Designing a nanobody against a STAS/SEC14 domain protein

The starting design was a nanobody that sat against a helix and the neighboring loops of its target, a STAS/SEC14 domain-containing protein from Bacteroidota. All structures and binding outcomes here were predicted from modeled interfaces, not measured.

Target sequence: MDYSIKIDHDNKIIRYRHTGIIKKEDIGNAWESFLKMEEFTKSGYNLLSDYRNSTFDIGVKDVDSVSESMKSFKTFIEGKKQSLILDDGFSTAISVLFVDKVYKKTGFRVKVFSTEEAALRWLLG

Starting nanobody, numbered sequentially along the chain: QWQLVESGGGLVQAGGSLRLSCTASGFTISNYLMGWYRQTAGNEREWVAAILNDGRAFYADSVKGRFTISRDNAKNTVYLQMNSLKPEDTAVYYCAALDPETGLRNRDDYYWGQGTPVTVSS

Folding the sequences together gives this model.
């Protein structure tokens, strides 16, 4: 399990990168980390999550479970943005289902991209 | 036994078009995520396109605007229309399926066809 979290103060974003097999628990652990960061909770930083070179071991039931649990911290994510950078079609498809559900439940805006350039452009615009 | 069978590959000149087909047997694609991947010698399989069971489609940046994925659940078939072909599109093209109810640990766990070669000559 290889991941990193870096703070980009110039762009006011938190950069998350995780490679390999991504499970529901890895998503939960990432969110636990973000919620401990004042850059996210107080300073309004958005998220850039880079999942290139990964495979999602995540099904629809996992998507339902994750999006439902995010209601518990809606006040910290409502109005914020997350870019997901993906390089696999099935990971993209699963992530789009998550995007729809999480927005409906929490107002959190997530968008999927295949390049860092496009992902940054959306986050900074 | 389940099977995915690709067809429609071949030799085509740059700028040309090909239409690939992938027909499933032994299972029904209507509840599956379907996709196309391609592979050149010495490299890992690269995703090309994917389509949800509700018809929404996604594309790798290298093929956006040139390739179109579609599905015909009644014929248990998924298609890849490839237009404006370039020599860089030369590869073996693979059909793939994923049951969205179950996660897969890696790409080797997807349902895979045996591939159809595409050669784009300059």
């Amino acid at each position: 399990m290889d991941y990193s979290i870096k703070i980009d103060h110039d762009n006011k974003i938190i950069r998350y990168r995780h490679t390999g097999i991504i499970k529901k628990e890895d998503i939960g652990n990432a969110w636990e980390s973000f919620l401990k960061m004042e850059e996210f909770t107080k300073s309004g930083y958005n998220l850039l999550s880079d999942y290139r070179n990964s495979t999602f071991d995540i099904g629809v039931k996992d998507v339902d479970s994750v999006s439902e649990s995010m209601k518990s911290f809606k006040t910290f994510i409502e109005g914020k943005k997350q870019s997901l950078i993906l390089d696999d079609g099935f990971s993209t498809a699963i992530s789009v289902l998550f995007v729809d559900k999480v927005y409906k439940k929490t107002g959190f805006r997530v968008k999927v991209f295949s390049t860092e350039e496009a992902a940054l452009r959306w986050l900074l615009g | 036994q389940w099977q995915l069978v690709e067809s429609g590959g071949g030799l085509v000149q740059a700028g040309g078009s090909l239409r690939l087909s992938c027909t499933a047997s032994g299972f029904t694609i209507s509840n599956y995520l379907m996709g196309w991947y391609r592979q050149t010698a010495g490299n890992e399989r690269e995703w090309v396109a994917a389509i949800l069971n509700d018809g929404r489609a996604f594309y790798a940046d290298s093929v956006k605007g040139r390739f179109t994925i579609s599905r015909d659940n009644a014929k248990n078939t998924v298609y890849l229309q490839m237009n404006s072909l370039k020599p860089e599109d030369t590869a073996v093209y693979y059909c793939a399926a994923l049951d969205p109810e179950t996660g897969l640990r890696n790409r080797d766990d997807y349902y895979w066809g045996q591939g159809t070669p595409v050669t784009v000559s300059s």

The target's helix offered a nonpolar face, including Phe90, Ala93, Ile94 and Val96, which the binder covered with Leu33 in CDR1, Leu52 and Phe58 in CDR2, and Ala96 and Leu98 in CDR3. Binder framework residues Tyr37 and Trp47 hydrogen-bonded to the target loop carrying Asp87 and Asp88.

1. The first mutant had isoleucine in place of Leu33, which lay against target Phe90, Ala93 and Ile94. Predicted affinity was higher, and the mutation was kept. Isoleucine had the same partners, while binder Tyr37 gained packing with target Phe90 and binder Leu98 with target Ile94. The branched shape may have settled the nonpolar patch, outweighing lost hydrogen bonds to target Asp87 and Asp88.

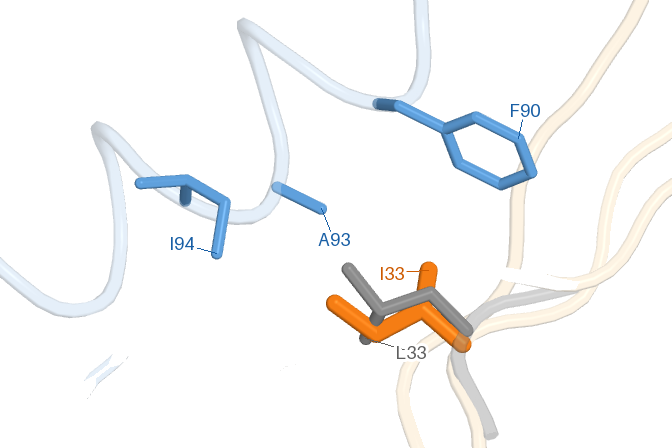
Isoleucine (orange) in place of Leu33 (gray), with target Phe90, Ala93 and Ile94 (blue). Each close-up shows one of several predicted models, with close polar atoms joined by dashes; the text counts only contacts that most of the models share.

2. Next came leucine in place of both Gly35 and Pro100, and threonine in place of Leu104. Gly35 had grazed target Phe90, Leu104 had grazed target Asp57, and Pro100 had shared a backbone hydrogen bond with target Val60. The mutant was predicted to bind far more weakly than the best design so far. It could not be placed reliably, perhaps because position 35 had little room for a side chain.

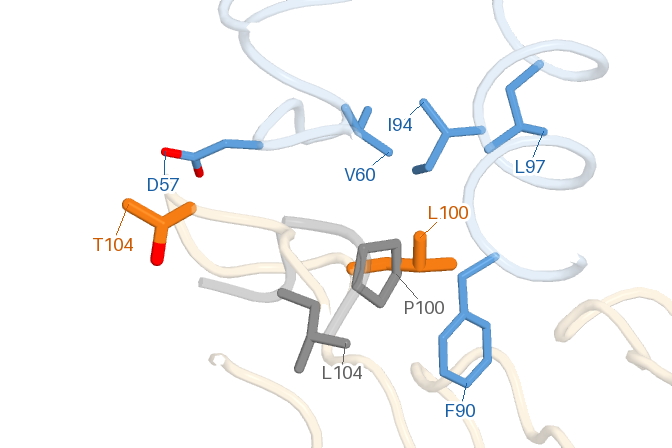
Leucine in place of Pro100 and threonine in place of Leu104, overlaid on the earlier pose near target Asp57, Val60 and Phe90.

3. Tyrosine in place of Arg105 changed a CDR3 residue that formed a salt bridge with target Asp57. Predicted affinity was lower. The tyrosine lay against target Phe56, Phe90 and Ile94 and made a backbone hydrogen bond with Phe56. These gains apparently did not repay losing the salt bridge and binder Pro100's bond to target Val60.

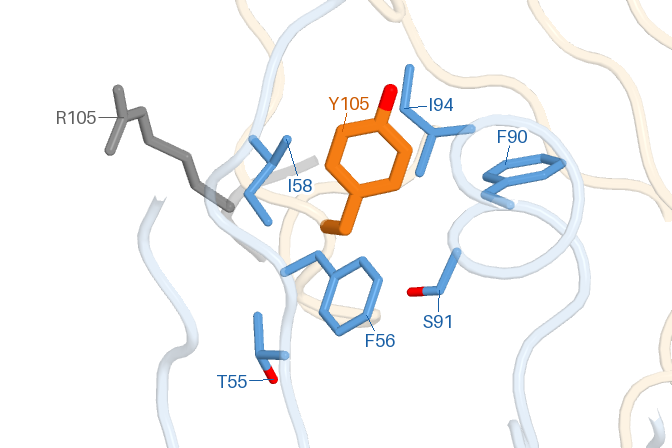
Tyrosine in place of Arg105 near target Phe56, Phe90 and Ile94, with the old binder overlaid on the new pose.

4. This mutant carried lysine in place of Leu52, leucine in place of Pro100 and proline in place of Arg107. On the target, Leu52 had touched Ala93 and Leu97, Pro100 had bonded to Val60, and Arg107 had paired with Asp88. Predicted affinity was much lower, and no dependable complex emerged. A charge on the nonpolar face or proline's constraint on CDR3 could have been responsible.

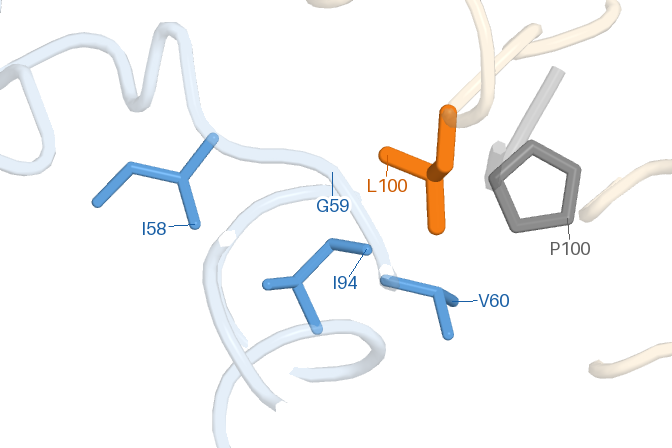
Leucine in place of Pro100, overlaid on the earlier pose near target Ile58, Val60 and Ile94.

5. Phenylalanine in place of Tyr32 removed a hydroxyl from a CDR1 residue with no lasting target contact. The mutant was predicted to bind more weakly. The new ring also stayed off the target, and binder Leu98 lost contact with target Ile94, so any effect was probably indirect.

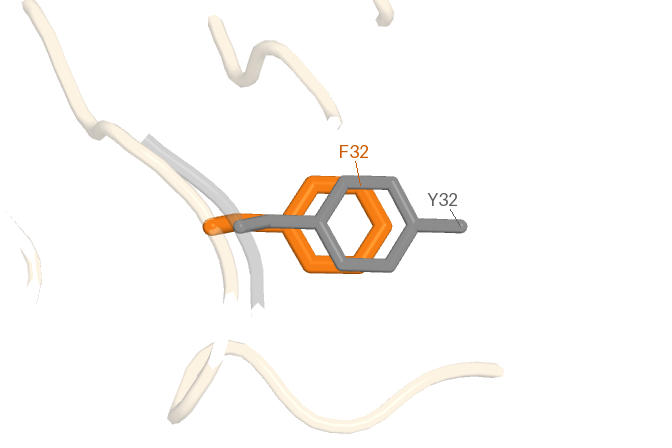
Phenylalanine in place of Tyr32, with no target residue close enough to show.

6. Glutamine in place of Ala50, serine in place of Phe58 and leucine in place of Arg107 came together. On the target, Ala50 had rested on Gly89, Phe58 had covered Thr92, Ala93 and Val96, and Arg107 had paired with Asp88. Predicted affinity fell sharply, and the binding arrangement was uncertain. Crowding at Gly89, the missing ring and the lost charge were all plausible causes.

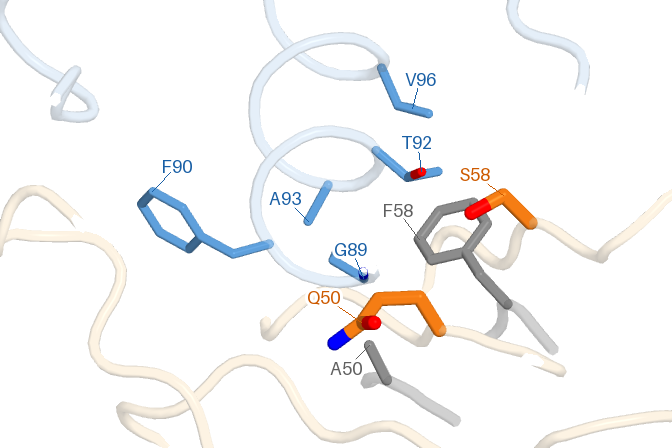
Serine in place of Phe58 and glutamine in place of Ala50, with target Gly89, Thr92, Ala93 and Val96.

7. The next mutant had phenylalanine in place of Gly35, asparagine in place of Ala50 and lysine in place of Arg56. Gly35 and Ala50 had faced target Phe90 and Gly89, while Arg56 had formed a salt bridge with target Asp100. Much weaker binding was predicted, without a trustworthy placement. Enlarging the small residues may have held the helix away.

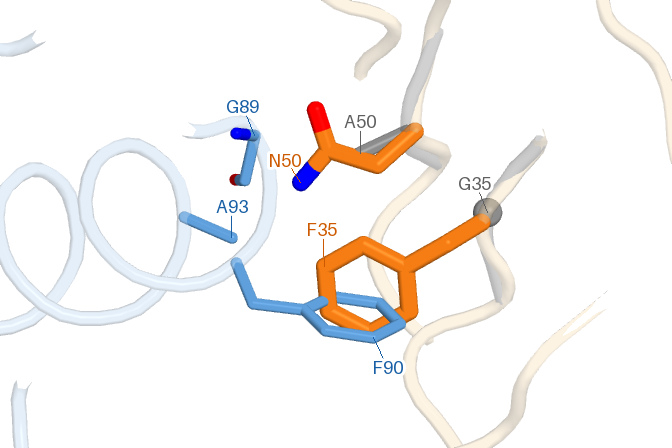
Phenylalanine in place of Gly35 and asparagine in place of Ala50, overlaid on the earlier pose beside target Gly89, Phe90 and Ala93.

8. Valine in place of Gly35 was combined with glutamine in place of both Ala97 and Arg107. Gly35 and Ala97 had only brushed target Phe90, and Arg107 had paired with target Asp88. Predicted affinity was far lower. The model gave no reliable contacts, though bulk at 35 and the lost salt bridge were again suspects.

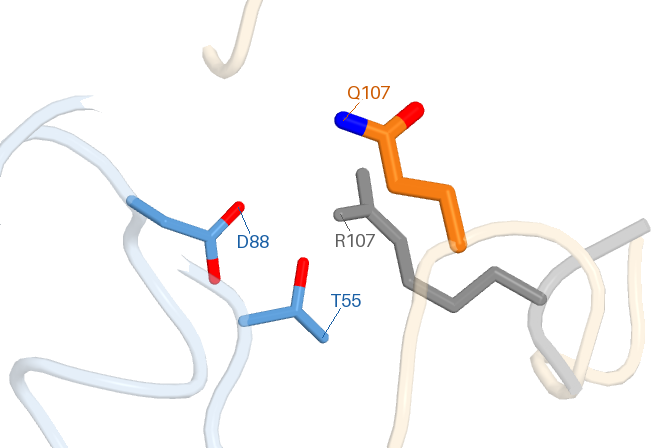
Glutamine in place of Arg107, overlaid on the earlier pose near target Thr55 and Asp88.

9. Here the mutations were tryptophan in place of Leu52, serine in place of Ala97 and lysine in place of Leu104. Leu52 had covered target Ala93 and Leu97, while the others had skimmed target Phe90 and Asp57, respectively. The mutant was predicted to bind more weakly. Tryptophan additionally reached target Ile94, serine made no consistent contact, and lysine only skimmed Asp57. These contacts did not clearly explain the decline.

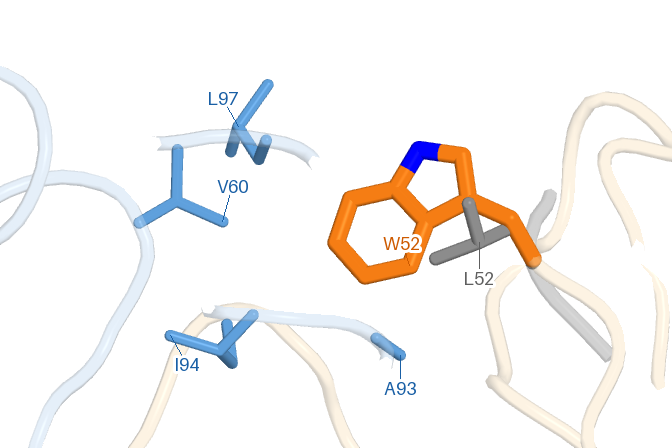
Tryptophan in place of Leu52, with target Ala93, Ile94 and Leu97.

10. CDR3 received alanine in place of Leu98, leucine in place of Pro100 and arginine in place of Tyr110. Leu98 had touched target Phe90 and Ile94, Pro100 had bonded to target Val60, and Tyr110 had lacked a stable partner. Predicted affinity was higher, and all three mutations were carried forward. Ala98 still touched Phe90, Leu100 kept the backbone bond, and Arg110 made no lasting contact. Binder Glu101 gained its own backbone bond to target Val60, suggesting a better-seated loop, though no single mutation could be credited.

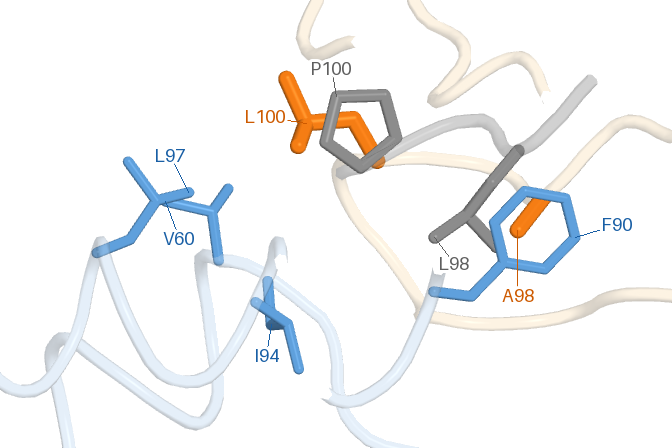
Leucine in place of Pro100 and alanine in place of Leu98, with target Val60, Phe90 and Ile94.

11. Valine in place of Ile33, methionine in place of Gly35 and tyrosine in place of Ala96 altered residues around target Phe90. Ile33 and Ala96 had pressed against that ring, and Gly35 had just reached it. Far weaker binding was predicted. Methionine met target Gly89 and Phe90, but binder positions 33, 37 and 96 lost their packing with Phe90, and binder Ala50 left Gly89. The added bulk probably disrupted the pocket around the ring.

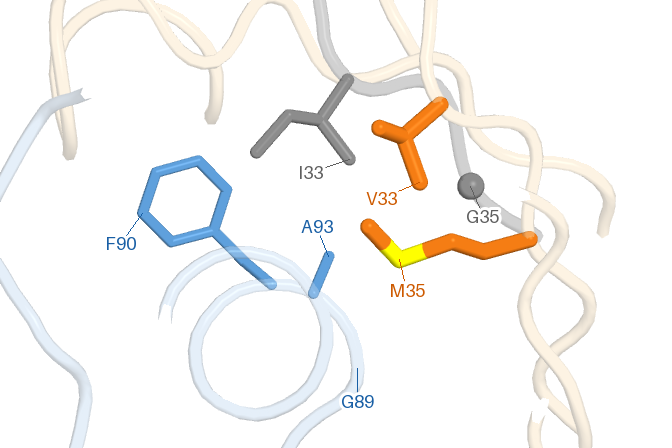
Valine in place of Ile33 and methionine in place of Gly35, with target Gly89, Phe90 and Ala93.

12. This mutant combined phenylalanine in place of Tyr32, histidine in place of Leu104 and tyrosine in place of Arg105. Only Arg105 had held steady contacts, by now pairing with target Asp88 and lying against target Phe90. The mutant was predicted to bind more tightly and became the best design so far. His104 merely grazed target Asp57, and Tyr105 target Thr55, leaving the gain unexplained. The mutations at 32 and 105 had each been unfavorable alone, so their effects likely depended on the surrounding sequence.

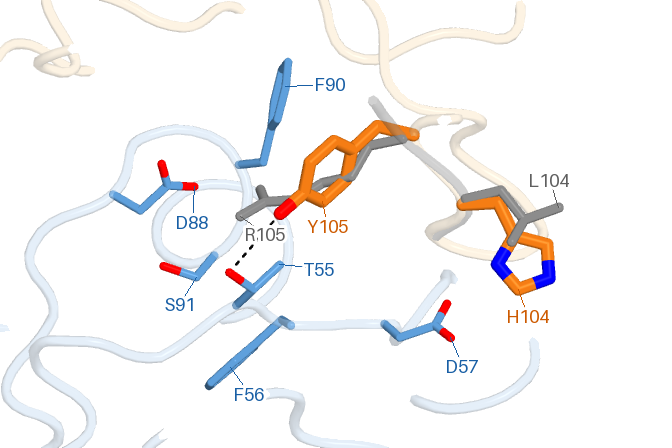
Tyrosine in place of Arg105 and histidine in place of Leu104, with target Thr55, Asp57, Asp88 and Phe90.

13. Leucine in place of Ile33, proline in place of Leu100 and arginine in place of Tyr105 restored starting residues. On the target, Ile33 had touched Phe90 and Ala93, Leu100 had both packed against and bonded to Val60, and Tyr105 had brushed Thr55. Predicted affinity dropped steeply. Arginine paired with target Asp88, but Leu33 traded Ala93 for target Ile94, proline kept only the backbone bond, and binder Glu101 lost a backbone bond to target Lys61. A looser hold on that stretch may have contributed.

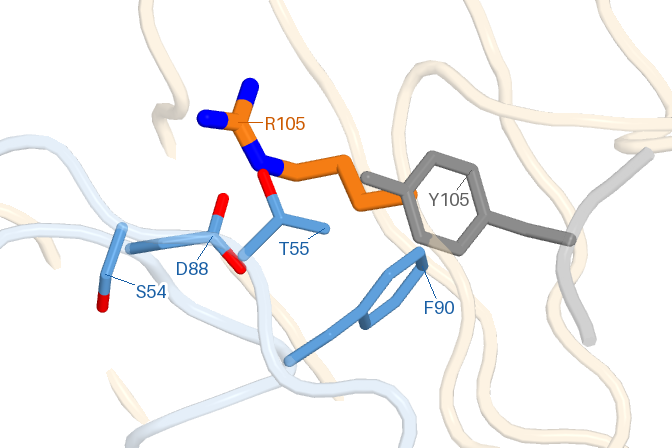
Arginine in place of Tyr105 near target Thr55, Asp88 and Phe90, with the old binder overlaid on the new pose.

14. Aspartate in place of Ile33 came with leucine in place of His104 and arginine in place of Tyr105. Ile33 had covered target Phe90 and Ala93, while the others had lightly touched target Asp57 and Thr55. The mutant was predicted to bind much more weakly. Aspartate retained only Phe90, arginine lay against target Phe56 and Asp57, and binder Glu101 lost target Lys61. A charge against the nonpolar helix was probably costly.

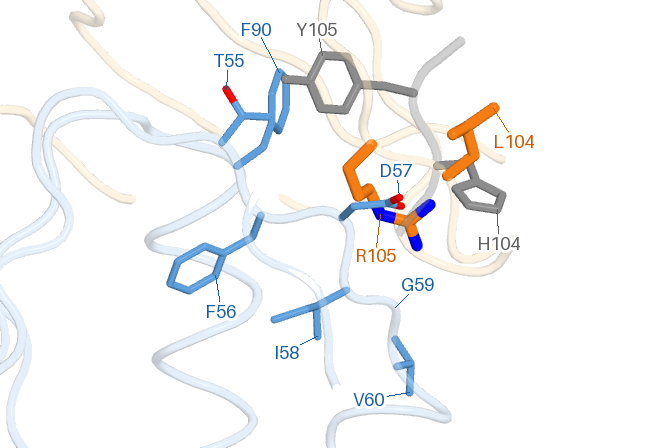
Arginine in place of Tyr105 and leucine in place of His104, with target Thr55, Phe56 and Asp57.

15. Another mutant had tyrosine in place of Leu52, aspartate in place of Glu101 and alanine in place of Asn106. Leu52 had touched target Ala93 and Leu97, Glu101 had bonded to the backbone of target Val60 and Lys61, and Asn106 had lacked a regular partner. Predicted affinity was much lower, with no convincing placement. A larger ring at 52 or a shorter side chain at 101 may have spoiled the fit.

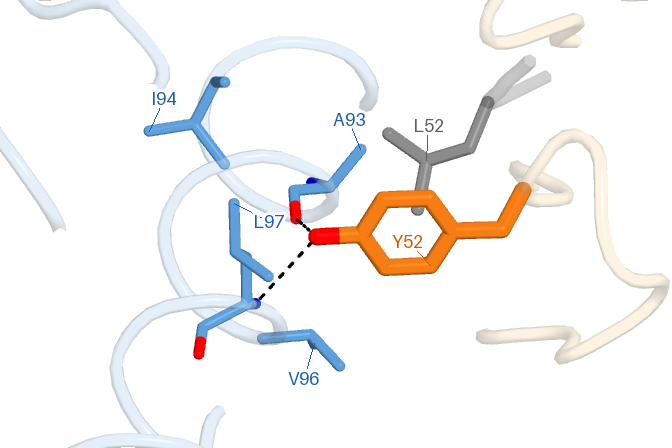
Tyrosine in place of Leu52, with target Ala93, Ile94, Val96 and Leu97.

16. Leucine in place of His104 and arginine in place of Tyr105 were joined by lysine in place of Asp109. His104 and Tyr105 had skimmed target Asp57 and Thr55, and Asp109 had made no persistent contact. Weaker binding was predicted. Leucine reached target Phe56 and Phe90, and arginine paired with target Asp62. Binder Glu101 again lost its backbone bond to target Lys61, which may have mattered more.

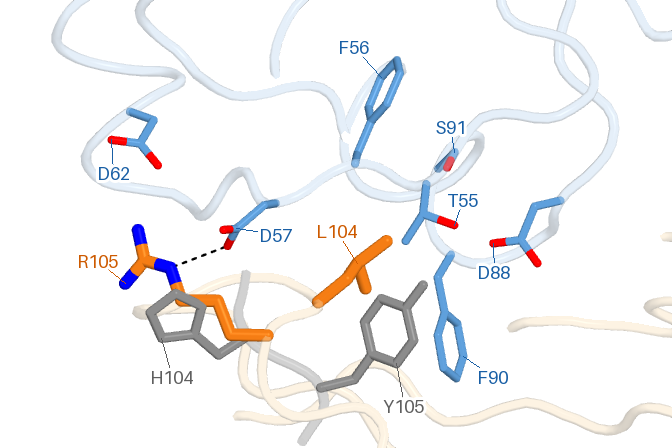
Leucine in place of His104 and arginine in place of Tyr105, with target Phe56, Asp57, Asp62 and Phe90.

The best design overall was mutant 12, predicted to bind far more tightly than the start, with a confidently modeled interface. Its new residues were Phe32, Ile33, Ala98, Leu100, His104, Tyr105 and Arg110.

Final sequence: QWQLVESGGGLVQAGGSLRLSCTASGFTISNFIMGWYRQTAGNEREWVAAILNDGRAFYADSVKGRFTISRDNAKNTVYLQMNSLKPEDTAVYYCAAADLETGHYNRDDRYWGQGTPVTVSS

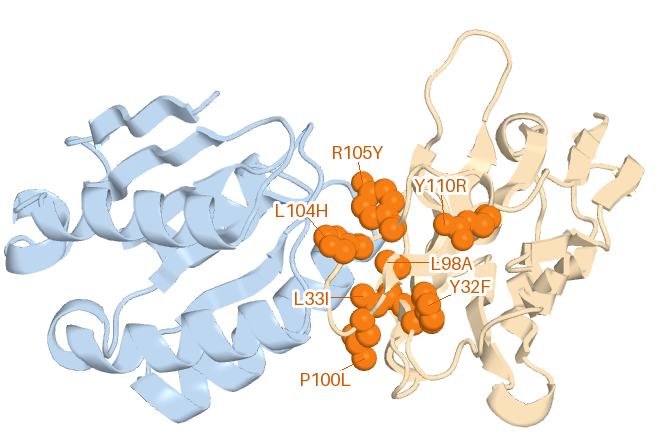
The final complex, with the target pale blue, the binder pale orange and side chains that differ from the start as orange spheres.

The predictions favored a close nonpolar fit around target Gly89, Phe90 and Ala93. In the binder, that meant isoleucine at 33, leucine at 52, aromatic rings at 37, 47 and 58, and small residues at 35, 50, 96 and 98. Polar links bordered this patch, from binder Tyr37, Arg56 and Asp61 to target Asp88, Asp100 and Ser114, respectively. The predictions also favored backbone pairing of binder Leu100 and Glu101 with target Val60 and Lys61 over extra contacts from binder positions 104 and 105. They disfavored mutants with bulk at binder positions 35 or 50, charge at 33 or 52, a ring at 52, or a replacement for Arg107, although each of these changes was only tested alongside others.